The site on this bacterial mRNA interferase poses a mixed chemical problem. One helix displays acidic and hydrophobic side chains next to each other, and basic and hydroxyl groups lie nearby. A binder has to cover the nonpolar surface while finding partners for the polar groups it takes away from water.

Target sequence: MSTLKWAIMEANLDPVVGAEQKGSRPVLVVSNEEFNQIMPNVTIIPLTSTKRRLYPSEVLLSRGIAGQPLDSIAMIHQVRTISKMRLGNRLGYLTDLQIRVAVNEAIKEHFDLA

Starting antibody Fv: VH: QVQLQESGPGLVKPSETLSLTCTVSGFSVSNQYLHWVRQAPGKGLEWLGVIYGSGVSQYNTPFTSRLTISVDTSKNQFSLKLSSVTAADTAVYYCARGRDGALGHWGQGTLVTVSS VL: EIVLTQSPDFQSVTPKEKVTITCRASQSVYESLHWYQQKPDQSPKLLIKHTSQLVSGIPSRFSGSGSGTDFTLTINSLEAEDAATYYCQQSSKLPYTFGQGTKLEIK

All structures and effects on binding described here are computed, not measured. Binder residues carry H: for the heavy chain or L: for the light chain, and target residues have no prefix. Numbering runs sequentially along each chain.

## Candidate 1: L:E31D

In CDR-L1, L:Glu31 rests against Tyr93 and forms a salt bridge with Arg100. According to the prediction, the L:E31D variant binds better than the starting design, so it becomes the running best. Aspartate keeps both interactions and adds a hydrogen bond to Tyr93. The shorter side chain probably places the carboxylate better, although contacts also shift elsewhere.

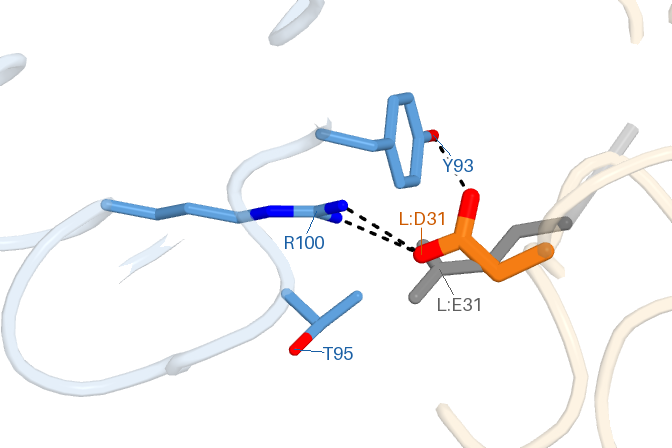
L:E31D near Tyr93, Thr95 and Arg100, with the old side chain gray, the new one orange and target residues blue. Dashes in these pictures mark polar contacts in a single prediction; some don't hold up in repeat predictions, and the text doesn't count them.

## Candidate 2: H:Q58K

H:Gln58 of CDR-H2 lies against Ile38. The H:Q58K variant is predicted to associate more readily than the running best and is carried forward. Lysine touches the same residue and nothing new, so the contacts do not explain the gain.

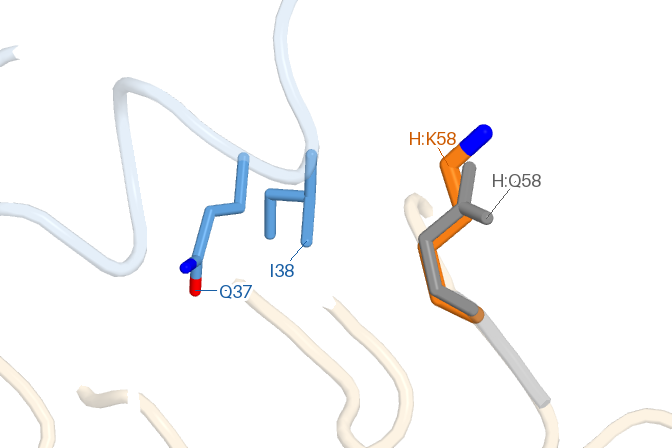
H:Q58K beside Gln37 and Ile38.

## Candidate 3: H:D100I

H:Asp100 in CDR-H3 touches Lys5 and Asn32, forms a salt bridge with Lys5 and hydrogen-bonds to the Glu33 backbone. Its own backbone bonds to Glu34, despite their like charges. The predicted affinity of H:D100I comes out far behind the running best. No reliable pose emerges to inspect, but isoleucine presumably cannot replace the carboxylate's polar interactions.

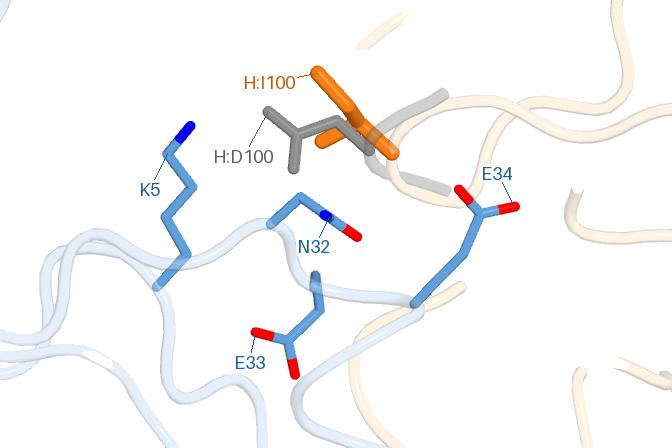
H:D100I with Lys5, Asn32, Glu33 and Glu34.

## Candidate 4: H:Y33K

H:Tyr33 of CDR-H1 spans Asn32, Glu34, Phe35 and Ile38. With H:Y33K, the modelled binder ends up binding worse than the running best. Lysine reaches only Glu34, suggesting that a positive charge beside this acid cannot make up for losing the ring over Phe35 and Ile38.

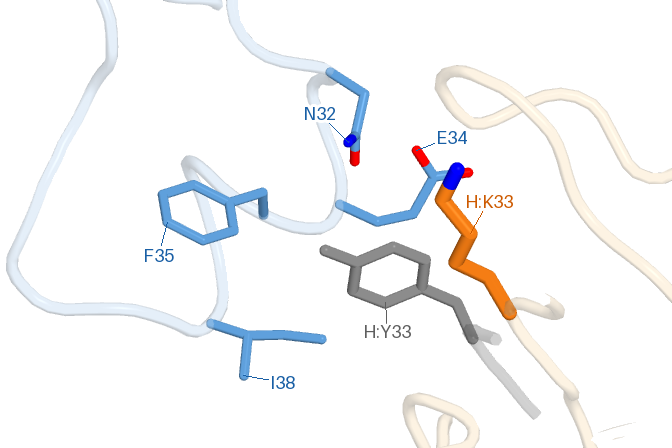
H:Y33K facing Asn32, Glu34, Phe35 and Ile38.

## Candidate 5: H:D100Y

Tyrosine replaces H:Asp100, the partner of Lys5 and the Glu33 backbone. In silico, H:D100Y should lower affinity sharply from that of the running best. Tyrosine retains the Asn32 contact and the backbone bond to Glu34, but both of those partners are lost, as are light-chain hydrogen bonds to Gln37. A large neutral ring seems ill suited to this polar spot.

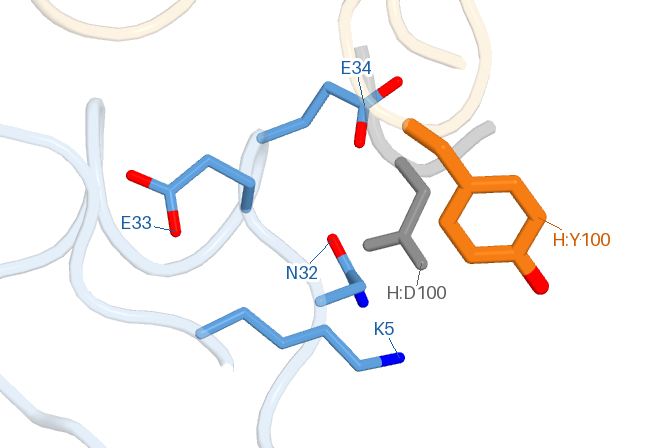
H:D100Y with Lys5, Asn32, Glu33 and Glu34.

## Candidate 6: H:G101I

H:Gly101 in CDR-H3 bonds to Glu34 through its backbone. Carrying H:G101I, the binder is expected to attach about as firmly as the running best, which keeps glycine. Isoleucine preserves the bond and leans on Glu33 and Glu34, while H:Asp100 loses its salt bridge to Lys5. Gains and losses may cancel, which also hints that the bridge is only part of that aspartate's value.

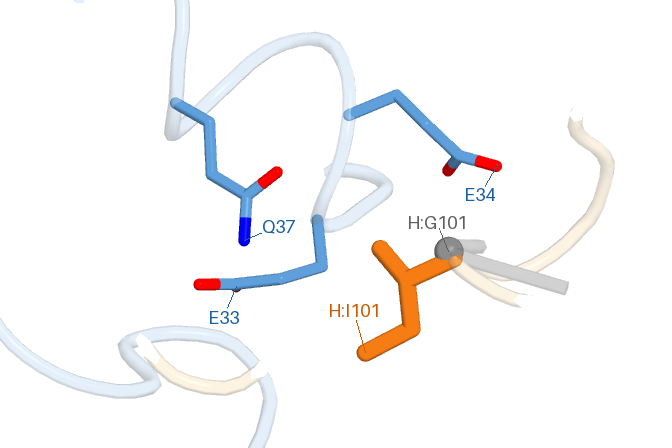
H:G101I near Glu33, Glu34 and Gln37.

## Candidate 7: H:Y52S

H:Tyr52 of CDR-H2 sits against Ile38. According to the prediction, H:Y52S binds better than the running best and takes its place. Serine hardly reaches Ile38, while L:Tyr96 now packs against Gln37. Removing the bulky ring may let the helix settle more comfortably between the chains.

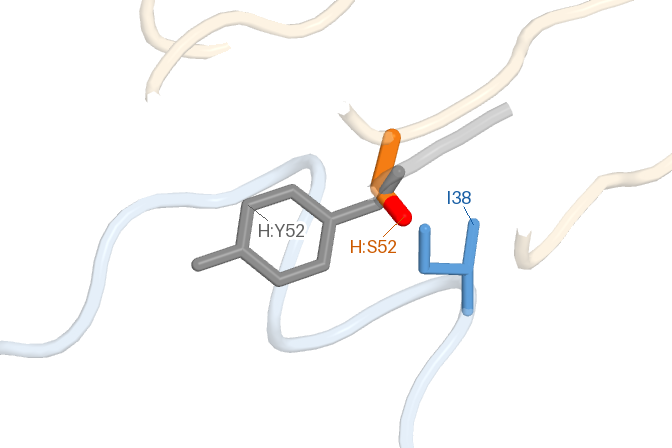
H:Y52S beside Ile38.

## Candidate 8: H:D100P

H:Asp100 engages Lys5 and Glu33 through its side chain and Glu34 through its backbone. The H:D100P variant is predicted to associate far less readily than the running best. Proline touches only Asn32, and the backbone bonds from H:Arg99 and H:Gly101 to Glu34 vanish too. Proline lacks both the carboxylate and an amide hydrogen, and its ring probably distorts the loop.

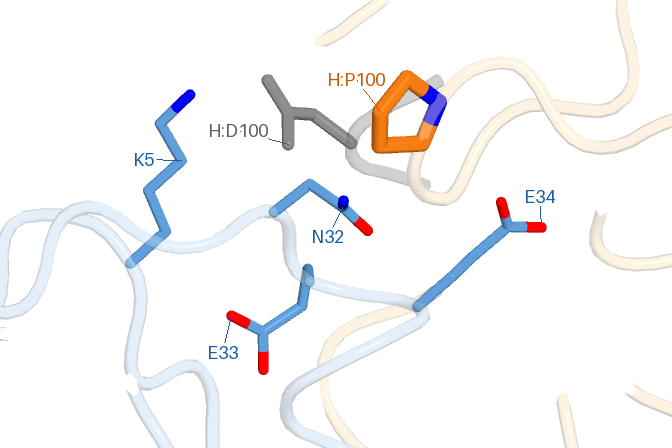
H:D100P with Lys5, Asn32, Glu33 and Glu34.

## Candidate 9: H:Y33R

Arginine replaces the H:Tyr33 ring that covers Asn32, Glu34, Phe35 and Ile38. Set against the running best, the computed affinity of H:Y33R comes out behind. Arginine makes a salt bridge with Glu34 and a hydrogen bond to Asn32, but leaves Phe35 and Ile38, and H:Arg99 loses its bond to Glu34. As with lysine, hydrophobic coverage appears to be worth more than charge.

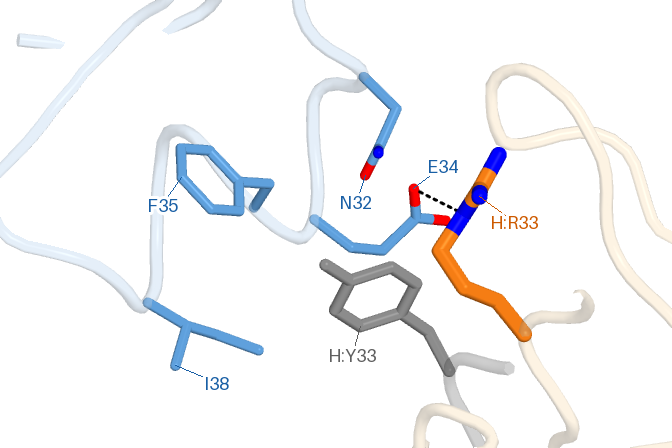
H:Y33R facing Asn32, Glu34, Phe35 and Ile38.

## Candidate 10: L:V29H

L:Val29 of CDR-L1 only grazes Thr3. With L:V29H, the binder ends up with weaker predicted binding than the running best. Histidine finds no lasting target contact, and neighbouring L:Tyr30 stops packing against Thr3. Valine may act indirectly by supporting the loop's shape.

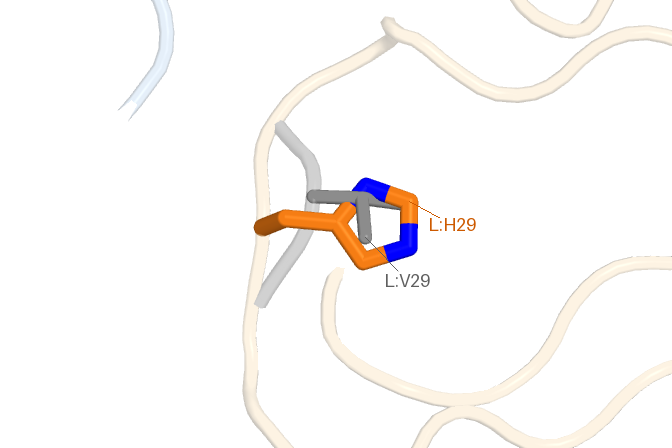
L:V29H, with no target residue close enough to draw.

## Candidate 11: H:G101H

Histidine replaces H:Gly101, whose contact is a backbone bond to Glu34. In silico, H:G101H should leave affinity far below that of the running best. Histidine keeps the bond and touches Glu33 and Glu34, much as the tolerated isoleucine does, so the contacts leave this large loss unexplained.

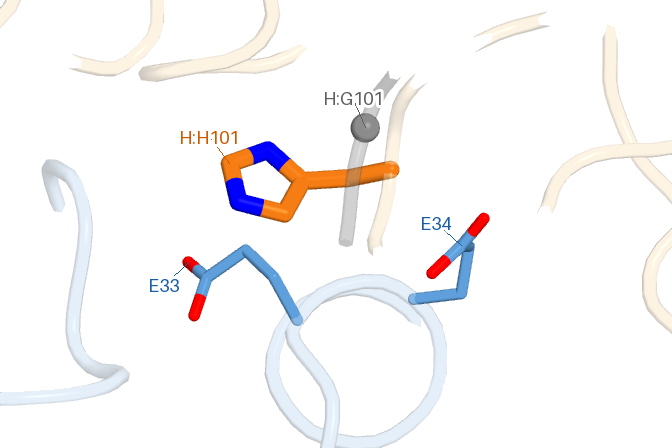
H:G101H near Glu33 and Glu34.

## Candidate 12: L:S32Q

L:Ser32 in CDR-L1 hydrogen-bonds to Thr3. Carrying L:S32Q, the binder is expected to attach less firmly than the running best. Glutamine still touches Thr3 but bonds to Tyr93 instead. The longer side chain probably overshoots a partner that the short hydroxyl meets well.

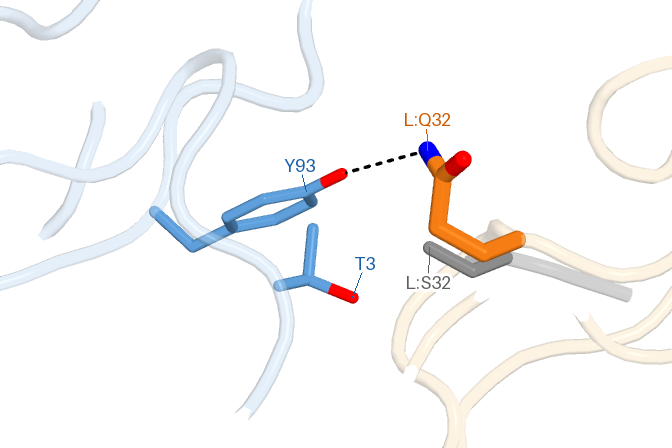
L:S32Q with Thr3 and Tyr93.

## Candidate 13: H:K58L

H:Lys58, introduced earlier, rests on Ile38. According to the prediction, H:K58L binds worse than the running best. Leucine also contacts Ile38. Since lysine outranks both glutamine and leucine, its charge may help at longer range, though no salt bridge appears.

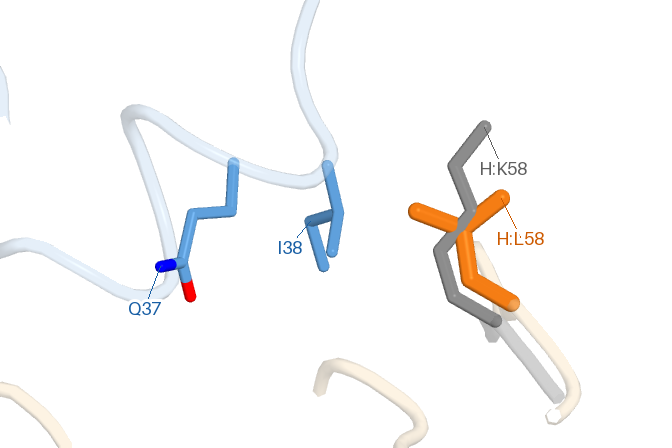
H:K58L beside Gln37 and Ile38.

## Candidate 14: L:S91G

The backbone of L:Ser91 in CDR-L3 bonds to Gln37. The L:S91G variant is predicted to associate less readily than the running best. The bond survives and L:Ser92 gains one to Gln37, so the contacts offer no explanation. Glycine may make the loop too flexible.

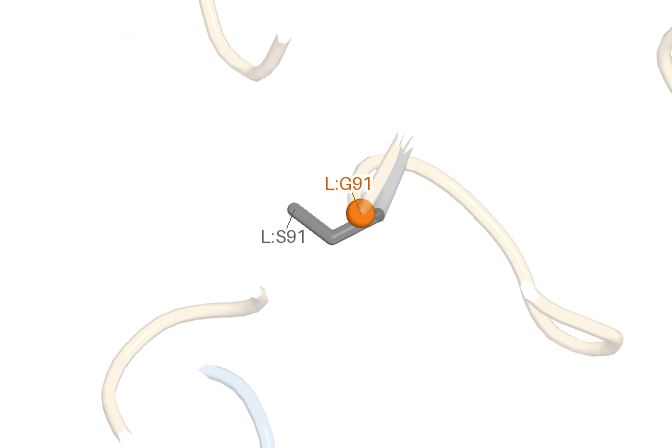
L:S91G, with no target residue near enough to show.

## Candidate 15: H:G98S

H:Gly98 of CDR-H3 makes only marginal contact with Glu34. The computed affinity of H:G98S comes out about even with the running best, and the substitution is not kept. Serine adds a hydrogen bond to Glu34 and L:Ser92 gains one to Gln37, but L:Tyr96 lets go of Gln37, plausibly offsetting them.

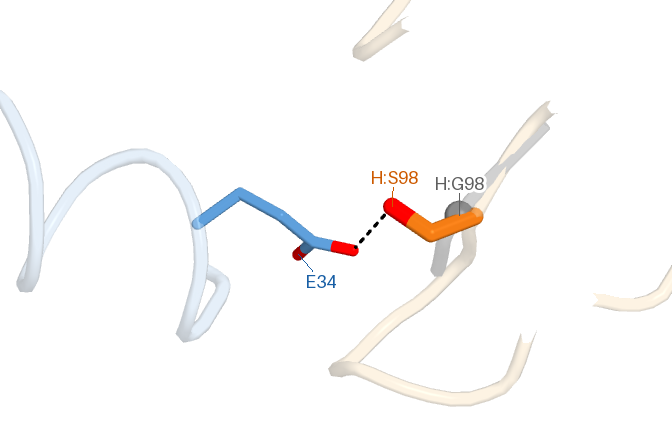
H:G98S beside Glu34.

## Candidate 16: H:Y33F

This substitution removes the hydroxyl from H:Tyr33, which contacts Asn32, Glu34, Phe35 and Ile38. With H:Y33F, the modelled binder ends up binding about as well as the running best, and tyrosine stays. Phenylalanine gives up only Asn32, suggesting that the ring does most of the work.

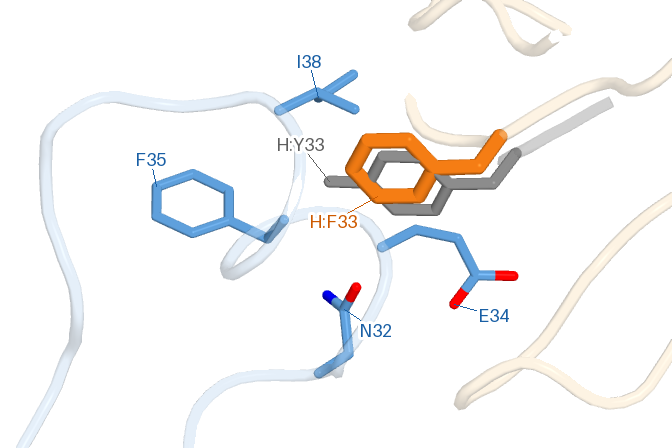
H:Y33F facing Asn32, Glu34, Phe35 and Ile38.

## The resulting design

The best design overall is L:E31D + H:Q58K + H:Y52S. It is predicted to bind far better than the starting design, through a confidently modelled interface.

Final sequence: VH: QVQLQESGPGLVKPSETLSLTCTVSGFSVSNQYLHWVRQAPGKGLEWLGVISGSGVSKYNTPFTSRLTISVDTSKNQFSLKLSSVTAADTAVYYCARGRDGALGHWGQGTLVTVSS VL: EIVLTQSPDFQSVTPKEKVTITCRASQSVYDSLHWYQQKPDQSPKLLIKHTSQLVSGIPSRFSGSGSGTDFTLTINSLEAEDAATYYCQQSSKLPYTFGQGTKLEIK

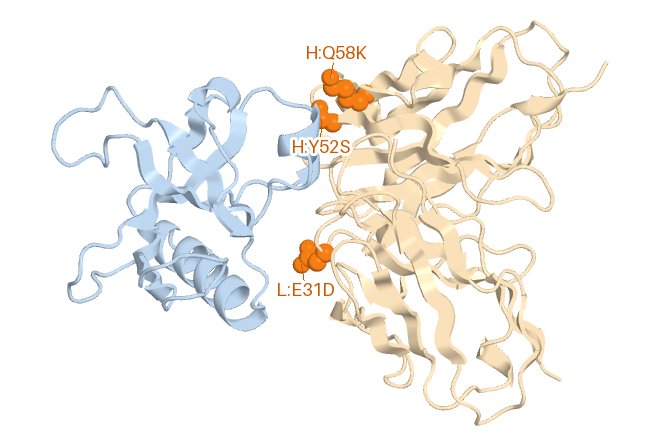
The whole final complex, with the target pale blue, the binder pale orange and the side chains of L:E31D + H:Q58K + H:Y52S as orange spheres.

## What this target wants

The predictions favor a CDR-H3 whose backbone at H:99 to H:101 surrounds Glu34, assisted by H:His35, with aspartate at H:100 addressing Lys5 and the Glu33 backbone. They favor an aromatic ring at H:33 over Phe35 and Ile38 and, near Ile38, a small serine at H:52 and lysine at H:58.

In the light chain, they favor aspartate at L:31 for Tyr93 and Arg100, and serine at L:32 for Thr3. L:Tyr30 and L:Ser92 also hold Thr3, while CDR-L3 gathers around Gln37. L:Val29 and L:Ser91 are worth retaining, possibly as loop supports.

The largest predicted penalties come from isoleucine, tyrosine or proline at H:100 and histidine at H:101. Basic residues at H:33, leucine at H:58 and glutamine at L:32 are also disfavored. Extra contacts with Glu34 bring no predicted gain in any candidate that makes them, so a new interaction should be weighed against those it may displace.